Researcher: The target is a barstar (barnase inhibitor) domain-containing protein from Betaproteobacteria, possibly just one domain of it: MALGALEAILEDGRGGVWFVPAASPAAVKTVAKGAGFAYFHIEGKNIGRKEQFLNAAATAMRFPGHFGHNWDALEECLTDMDGIEGDGYVIYYDHIDGLMTAHPDQFETLVEICRDAVASWKEEGTAMVVLFSGSKAPKGVSKLKEKAED

The starting design is an 84-residue minibinder: SREALEAFLARARARLEDFVEFVVEALEAVREEGMDPAFVARYIAGGAQNFIFDLEDDLADYLNGNPFPSPESRRARRRRRRAQ

The predicted pose of the binder on its target:
């Protein structure tokens, strides 16, 4: 279902920010790594505020020790992934409901940062794919739809 | 040089370890998540191809005296190779 659509966008080299039906991190990782993409999982179960998200992201993507824990620093790290090999990047943030419900404005900021990072990588010819899952799609984030089969 | 050869071998070992880990996790997706074994087999085959391409690129870079190339240049080379 959504995993087939993920496979298609990775093969096409399309970056973007999407909402997906809940899928296990292992399944998403399998598709991403099979396509040659680097994969990062941000587990959202215990994330209800900005600092918790930034800590989780820093851990998952192994941001450098001088990472300033703020939105600007996050954007800088997402647009500078030195030393990480792959045809592109897949970032999967599941269980988004805690942060999105408690701090919707902060989540909106996160979405815009992700979009800016995706656009930055597209200019360099590299796909960055950011996937969210949870009870409800974030404002302004399209659902990843099953590609029509031939 | 000895240092460059040792770096190549260390990178090759790390790539093999990463690939083995990937295979294990992919098989867990079949067992734990009910993924179609045929789909998983295809993704494992893709991973194996990626492993071979990376190893070939490492060897070429070592032979050309550039044992630590940028990931960006690697991505471009892999894309061209896959398009063939």
């Amino acid at each position: 279902m959504a995993l087939g659509a993920l496979e298609a966008i990775l093969e096409d080299g399309r970056g973007g920010v999407w909402f997906v039906p809940a899928a296990s991190p292992a399944a998403v990782k399998t598709v991403a790594k099979g396509a040659g993409f680097a994969y990062f999982h941000i587990e959202g179960k215990n994330i209800g505020r900005k600092e918790q998200f930034l800590n989780a992201a820093a851990t998952a993507m192994r941001f450098p020790g001088h990472f300033g824990h703020n939105w600007d620093a996050l954007e800088e790290c997402l647009t500078d992934m030195d030393g990480i090999e792959g045809d592109g990047y897949v970032i999967y943030y599941d269980h988004i409901d805690g942060l999105m419900t408690a701090h919707p404005d902060q989540f909106e900021t996160l979405v815009e940062i992700c979009r800016d990072a995706v656009a930055s990588w597209k200019e360099e010819g590299t796909a960055m794919v950011v996937l969210f899952s949870g009870s409800k799609a974030p404002k302004g984030v399209s659902k990843l739809k099953e590609k029509a089969e031939d | 040089s000895r240092e460059a050869l040792e770096a190549f071998l260390a990178r090759a070992r790390a790539r093999l370890e990463d690939f083995v880990e990937f295979v294990v996790e992919a098989l867990e997706a079949v067992r734990e998540e009910g993924m179609d074994p045929a789909f998983v087999a295809r993704y494992i085959a893709g991973g194996a191809q990626n492993f071979i391409f990376d190893l070939e690129d490492d060897l070429a870079d070592y032979l050309n005296g550039n044992p630590f190339p940028s990931p960006e240049s690697r991505r471009a080379r892999r894309r061209r190779r896959r398009a063939q």

How does it sit?

Modeller: Its first two helices lie against the target's helix around T30, with salt bridges to target E7, K29 and E85. Its arginine-rich third helix meets the target's acidic loop around D87. All structures and outcomes here are computed predictions of the interface, not measurements.

Researcher: Each trial edits the parent, the best design so far. Binder Y43, in helix 2, hydrogen-bonds to target E7 and rests against T30 and V31. How would Y43→A change the interaction?

Modeller: It would strengthen it greatly, by prediction, and this becomes the parent. Alanine keeps only target T30, while binder F39 gains contact with target E7. Removing the bulky ring may let the helices settle together.

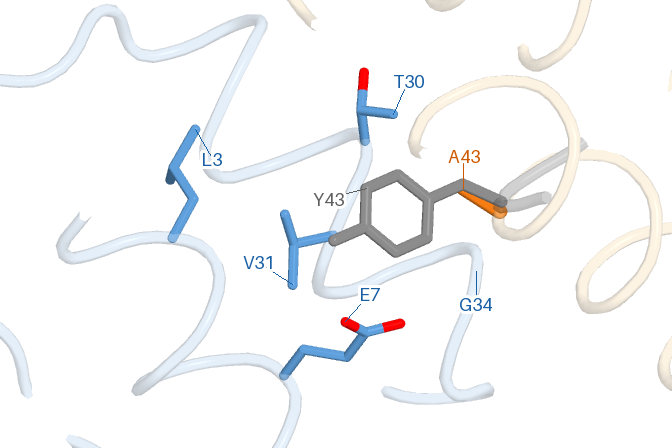
Y43→A near target E7, T30 and V31, with the old side chain gray, the new one orange and target residues blue. Throughout, dashed lines are the polar contacts of just the one model drawn; the discussion ignores those that don't recur across predictions.

Researcher: Binder N50, also in helix 2, only grazes target K33 through G36. Could N50→F cost some grip?

Modeller: No, the predicted grip holds steady, and the parent stays. The ring lies against target A35, G36 and D87, but binder R11 loses its salt bridge to target E85, perhaps offsetting that.

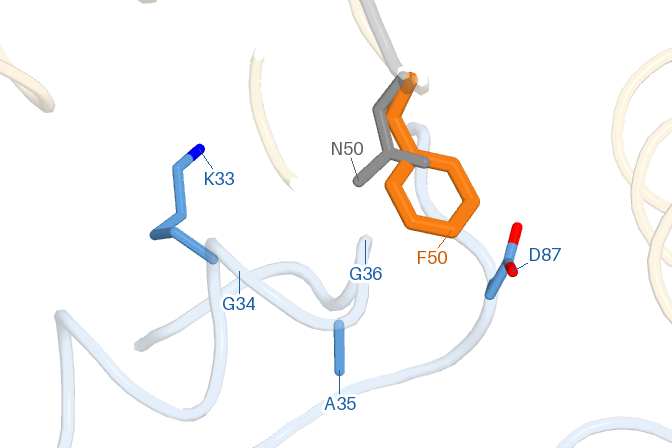
N50→F beside target A35, G36 and D87.

Researcher: Binder R79, in helix 3, hydrogen-bonds to target E124's backbone and touches G125. Will R79→K engage the target more strongly?

Modeller: No, about as strongly in the model, so it isn't kept. Lysine merely brushes that stretch, suggesting the hydrogen bond contributes little.

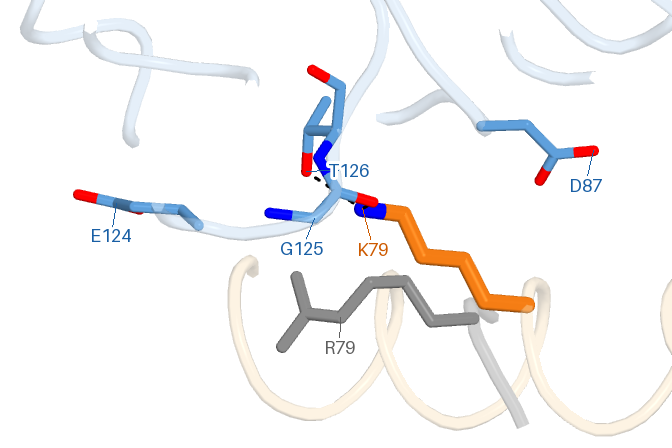
R79→K near target E124, G125 and T126.

Researcher: Binder F39 touches target L3, E7 and V31, and binder R74 pairs with target E85. After F39→N + R74→M + R79→A, does the binder attach better?

Modeller: No, it is predicted to attach about as before, so the parent stands. N39 and A79 make no lasting contact, while M74 lies against target D82 and E85. Binder R77 picks up a salt bridge to E85, possibly compensating.

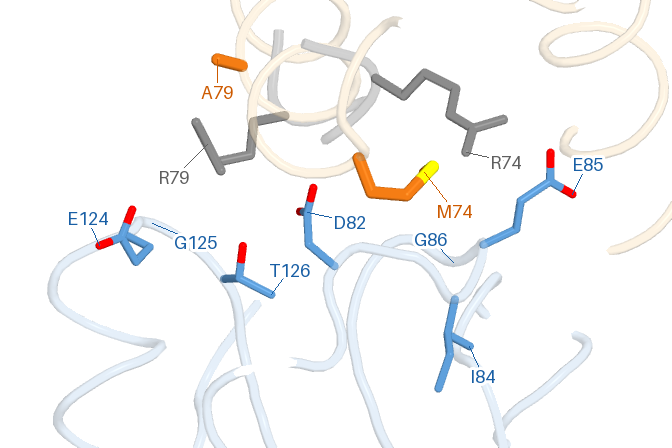
R74→M and R79→A with target D82, E85 and G125.

Researcher: Binder R11 and R15, in helix 1, both form salt bridges with target E85. Would R11→K + R15→Q + R79→Y, which also replaces the contact with target G125, give a stronger or weaker binder?

Modeller: Much weaker, the prediction says, so it is dropped. K11 keeps its bridge, Q15 hardly reaches target E85, and Y79 has no stable partner. Losing R15's charge is a plausible cause, though it isn't isolated.

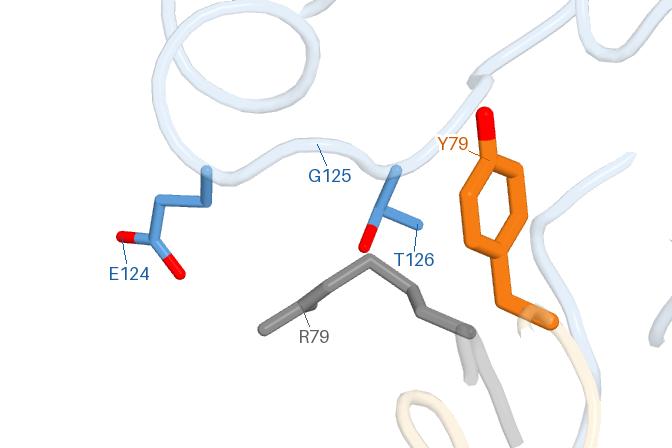
R79→Y near target E124, G125 and T126.

Researcher: Binder F22 covers target T30, K33 and G34, binder V40 skims target T30, and binder R42 pairs with target E7. How would F22→Q + V40→Y + R42→N change the interaction?

Modeller: It is expected to weaken it sharply, and is discarded. The binder's placement becomes too uncertain to read contacts. Losing a ring, adding bulk or removing a charge could each contribute.

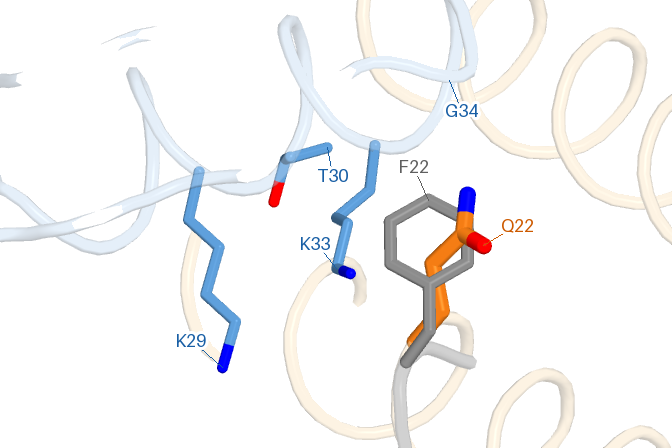
F22→Q with target T30, K33 and G34.

Researcher: Binder E33, in helix 1, hydrogen-bonds to target S24. Could E33→D loosen the grip?

Modeller: No, the computed grip is unchanged, as is the parent. The shorter acid makes the same bond, so either length seems to serve.

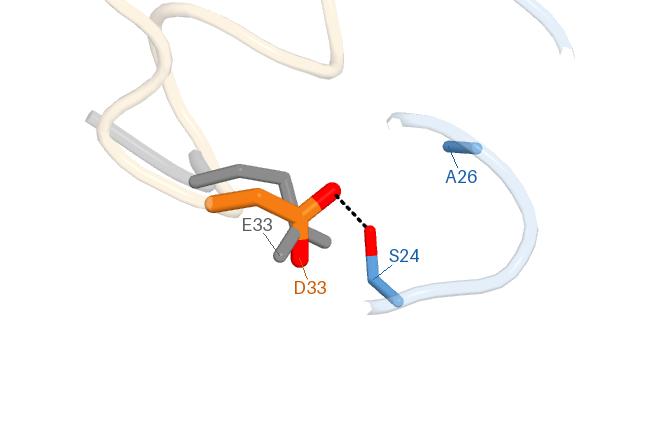
E33→D beside target S24 and A26.

Researcher: Binder F22 and N50 flank target K33, the first resting on it, the second grazing it. Will F22→H + N50→F engage more strongly?

Modeller: No, about equally by prediction, and the pair isn't kept. Histidine still covers target T30 and K33, and F50 again meets target A35, G36 and D87. A more polar ring seems acceptable at 22.

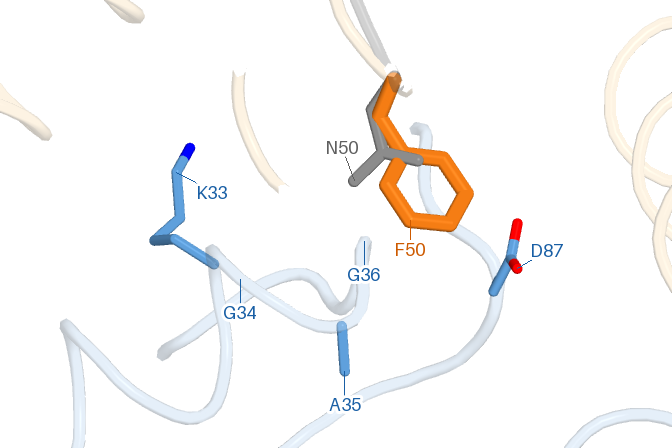
N50→F with target A35, G36 and D87.

Researcher: Binder R15 and R42 bridge to target E85 and E7. Binder R82 pairs with target D87 and bonds to the backbone of L10, E11 and A35. After R15→H + R42→N + R82→W, does it attach better?

Modeller: No, far less well in the model, so it is rejected. None of the replacements holds a contact. Stripping positive charges opposite acidic partners probably explains it, though their shares are unknown.

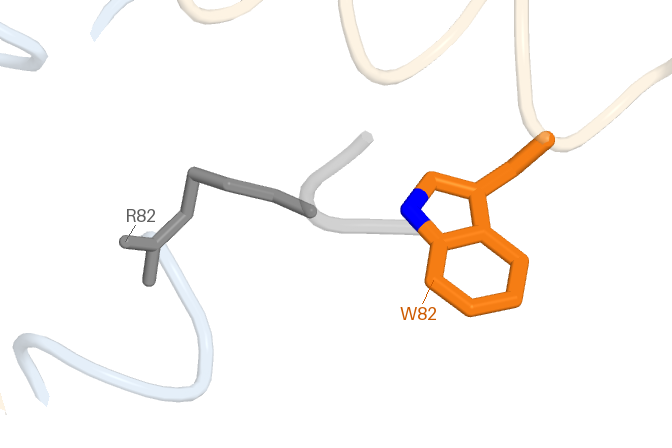
R82→W, with the old binder laid onto the new pose and no target residue close enough to draw.

Researcher: Binder F22 rests on the target's T30 helix. In helix 3, binder E72 has no stable contact and R75 touches target W121. Would F22→H + E72→R + R75→N be stronger or weaker?

Modeller: Stronger, by prediction, and it becomes the parent. H22 keeps target T30 and K33, R72 just reaches target D82, and N75 hydrogen-bonds to the backbone of target I84 and G86. A short amide and a reversed charge may both suit this acidic loop, but the credit can't be divided here.

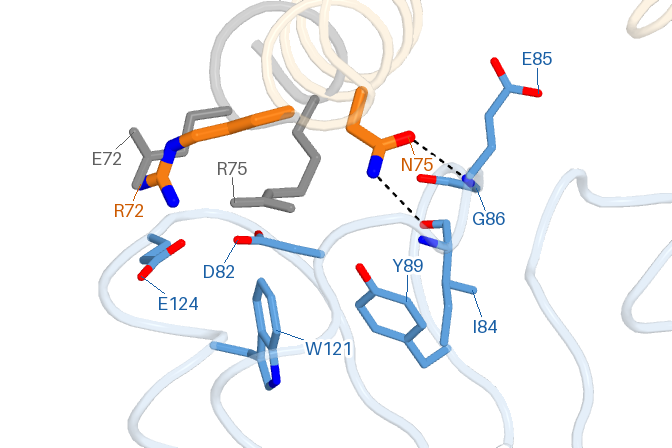
R75→N and E72→R with target D82, I84, G86 and W121.

Researcher: Binder F39 now touches target L3, G4 and E7, and binder N50 bonds to target K33's backbone. How would F39→L + N50→F change the interaction?

Modeller: It is predicted to strengthen it, and both swaps carry forward. Leucine keeps a nonpolar contact with target L3, and F50 covers target A35, G36 and D87. N50→F made no difference earlier, so the gain could reflect leucine, the pairing or the changed parent.

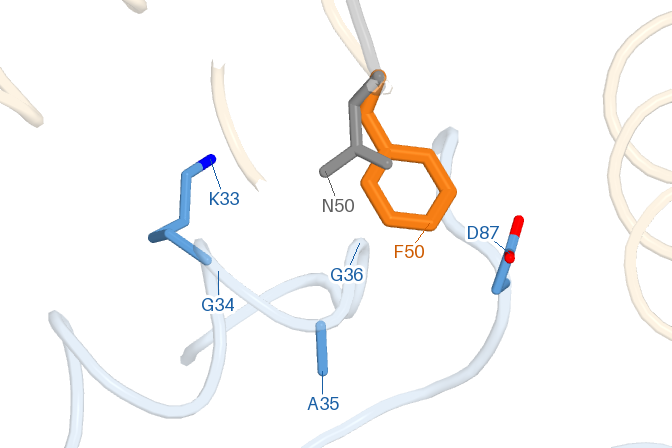
N50→F next to target K33, A35, G36 and D87.

Researcher: Binder N75 now bonds to the backbone of target D82, I84 and G86. Could N75→Y cost some grip?

Modeller: Yes, the modelled grip loosens greatly, so the parent stays. Tyrosine bonds to the backbone of target G86 and D87 instead, and binder R72 and R79 lose loop contacts. The ring is probably too large to nestle there.

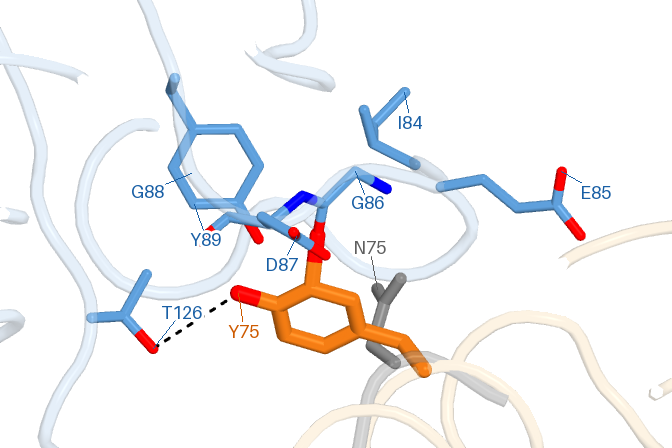
N75→Y beside target I84, G86 and D87.

Researcher: With the same backbone bonds in play, will N75→R engage the target more strongly?

Modeller: No, less strongly in the prediction, and it isn't kept. Arginine retains the bond to target G86 and reaches target Y89, but gives up D82 and I84. This lone swap suggests that fitting the backbone matters more here than charge.

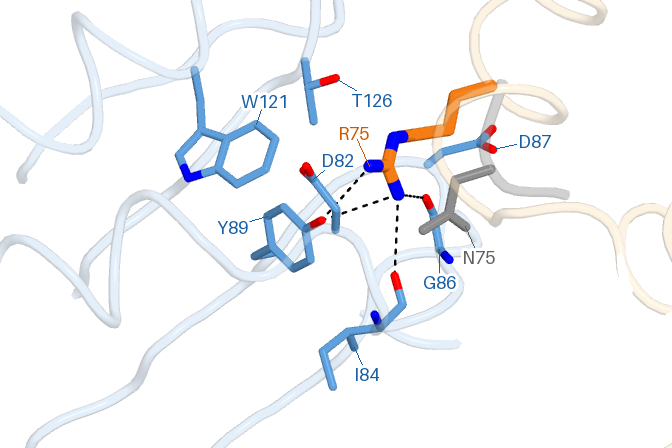
N75→R with target D82, I84, G86 and Y89.

Researcher: Beside loop-bound N75, binder R79 now pairs with target D82 and bonds to G86 and Y89, while binder R80 has no regular partner. After N75→R + R79→K + R80→A, does it attach better?

Modeller: No, it is expected to attach less well, so the parent remains. R75 again reaches target Y89, K79 shifts to the backbone of target E124 and G125, and A80 stays uninvolved. The swap at 75 could suffice to explain this.

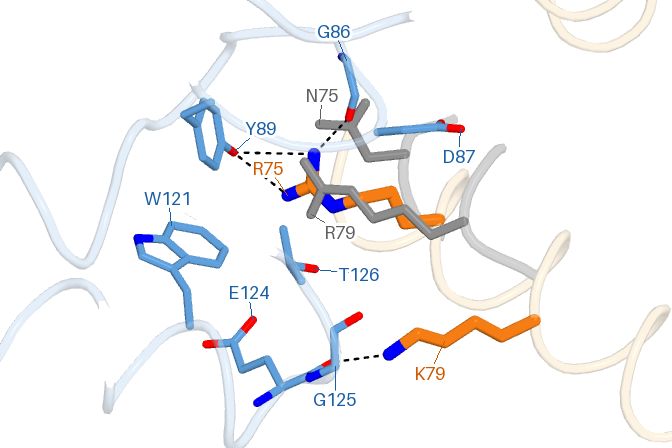
N75→R and R79→K with target Y89, E124 and G125.

Researcher: Binder E21 skims target K29, binder E33 bonds to target S24, and N75 holds the loop backbone. Would E21→Q + E33→D + N75→R be stronger or weaker?

Modeller: Weaker, as computed, and it is set aside. Q21 has no lasting contact, D33 keeps target S24, and R75 extends to target Y89 and T126. Losing asparagine's fit is again the likely cause.

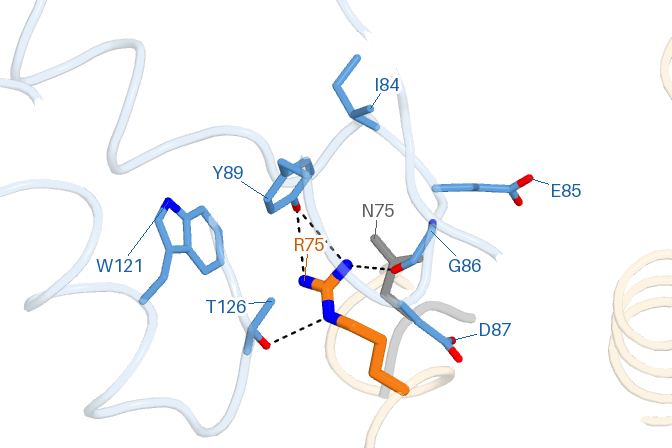
N75→R near target G86, Y89 and T126.

Researcher: Binder V24 makes no steady contact, while N75 and R79 both hold the acidic loop. How would V24→I + N75→R + R79→K change the interaction?

Modeller: It would weaken it, by prediction, leaving the parent in place. I24 stays out of contact, R75 again trades target D82 and I84 for Y89 and T126, and K79 bonds only to target G125's backbone. The loop is apparently held less snugly.

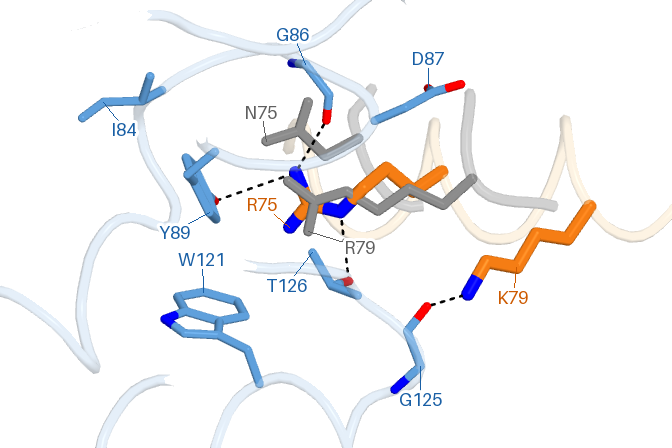
N75→R and R79→K with target G86, Y89 and G125.

Researcher: Which design is best overall?

Modeller: The one carrying F22→H + F39→L + Y43→A + N50→F + E72→R + R75→N. It has a confidently modelled interface and is predicted to bind far better than the start.

Its sequence is: SREALEAFLARARARLEDFVEHVVEALEAVREEGMDPALVARAIAGGAQFFIFDLEDDLADYLNGNPFPSPRSRNARRRRRRAQ

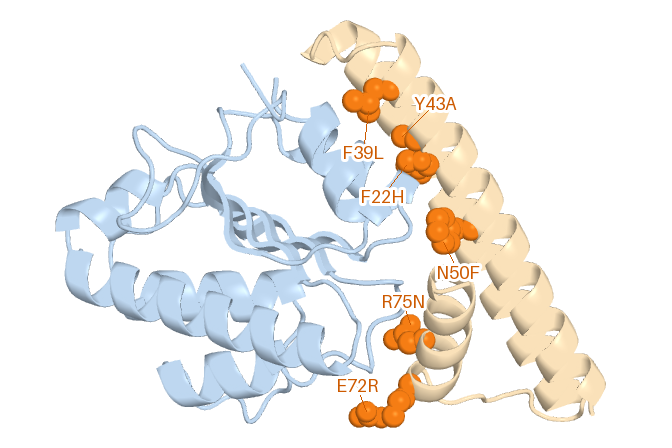
The whole final complex, target pale blue and binder pale orange, with side chains that differ from the start as orange spheres.

Researcher: What does this target want from a binder?

Modeller: The predictions most clearly favor small alanine at binder 43, against target T30, and asparagine at binder 75, bonding to the acidic loop's backbone. Less certainly, they favor a ring at 22, leucine at 39 and phenylalanine at 50 for packing. They also favor arginines facing the target's acids: 15 at E85, 42 at E7, 72 and 79 at D82, and 78 and 82 at D87, though these mostly lack individual tests. They argue against tyrosine at 43, tyrosine or arginine at 75, and stripping the charges from 15, 42 and 82 together.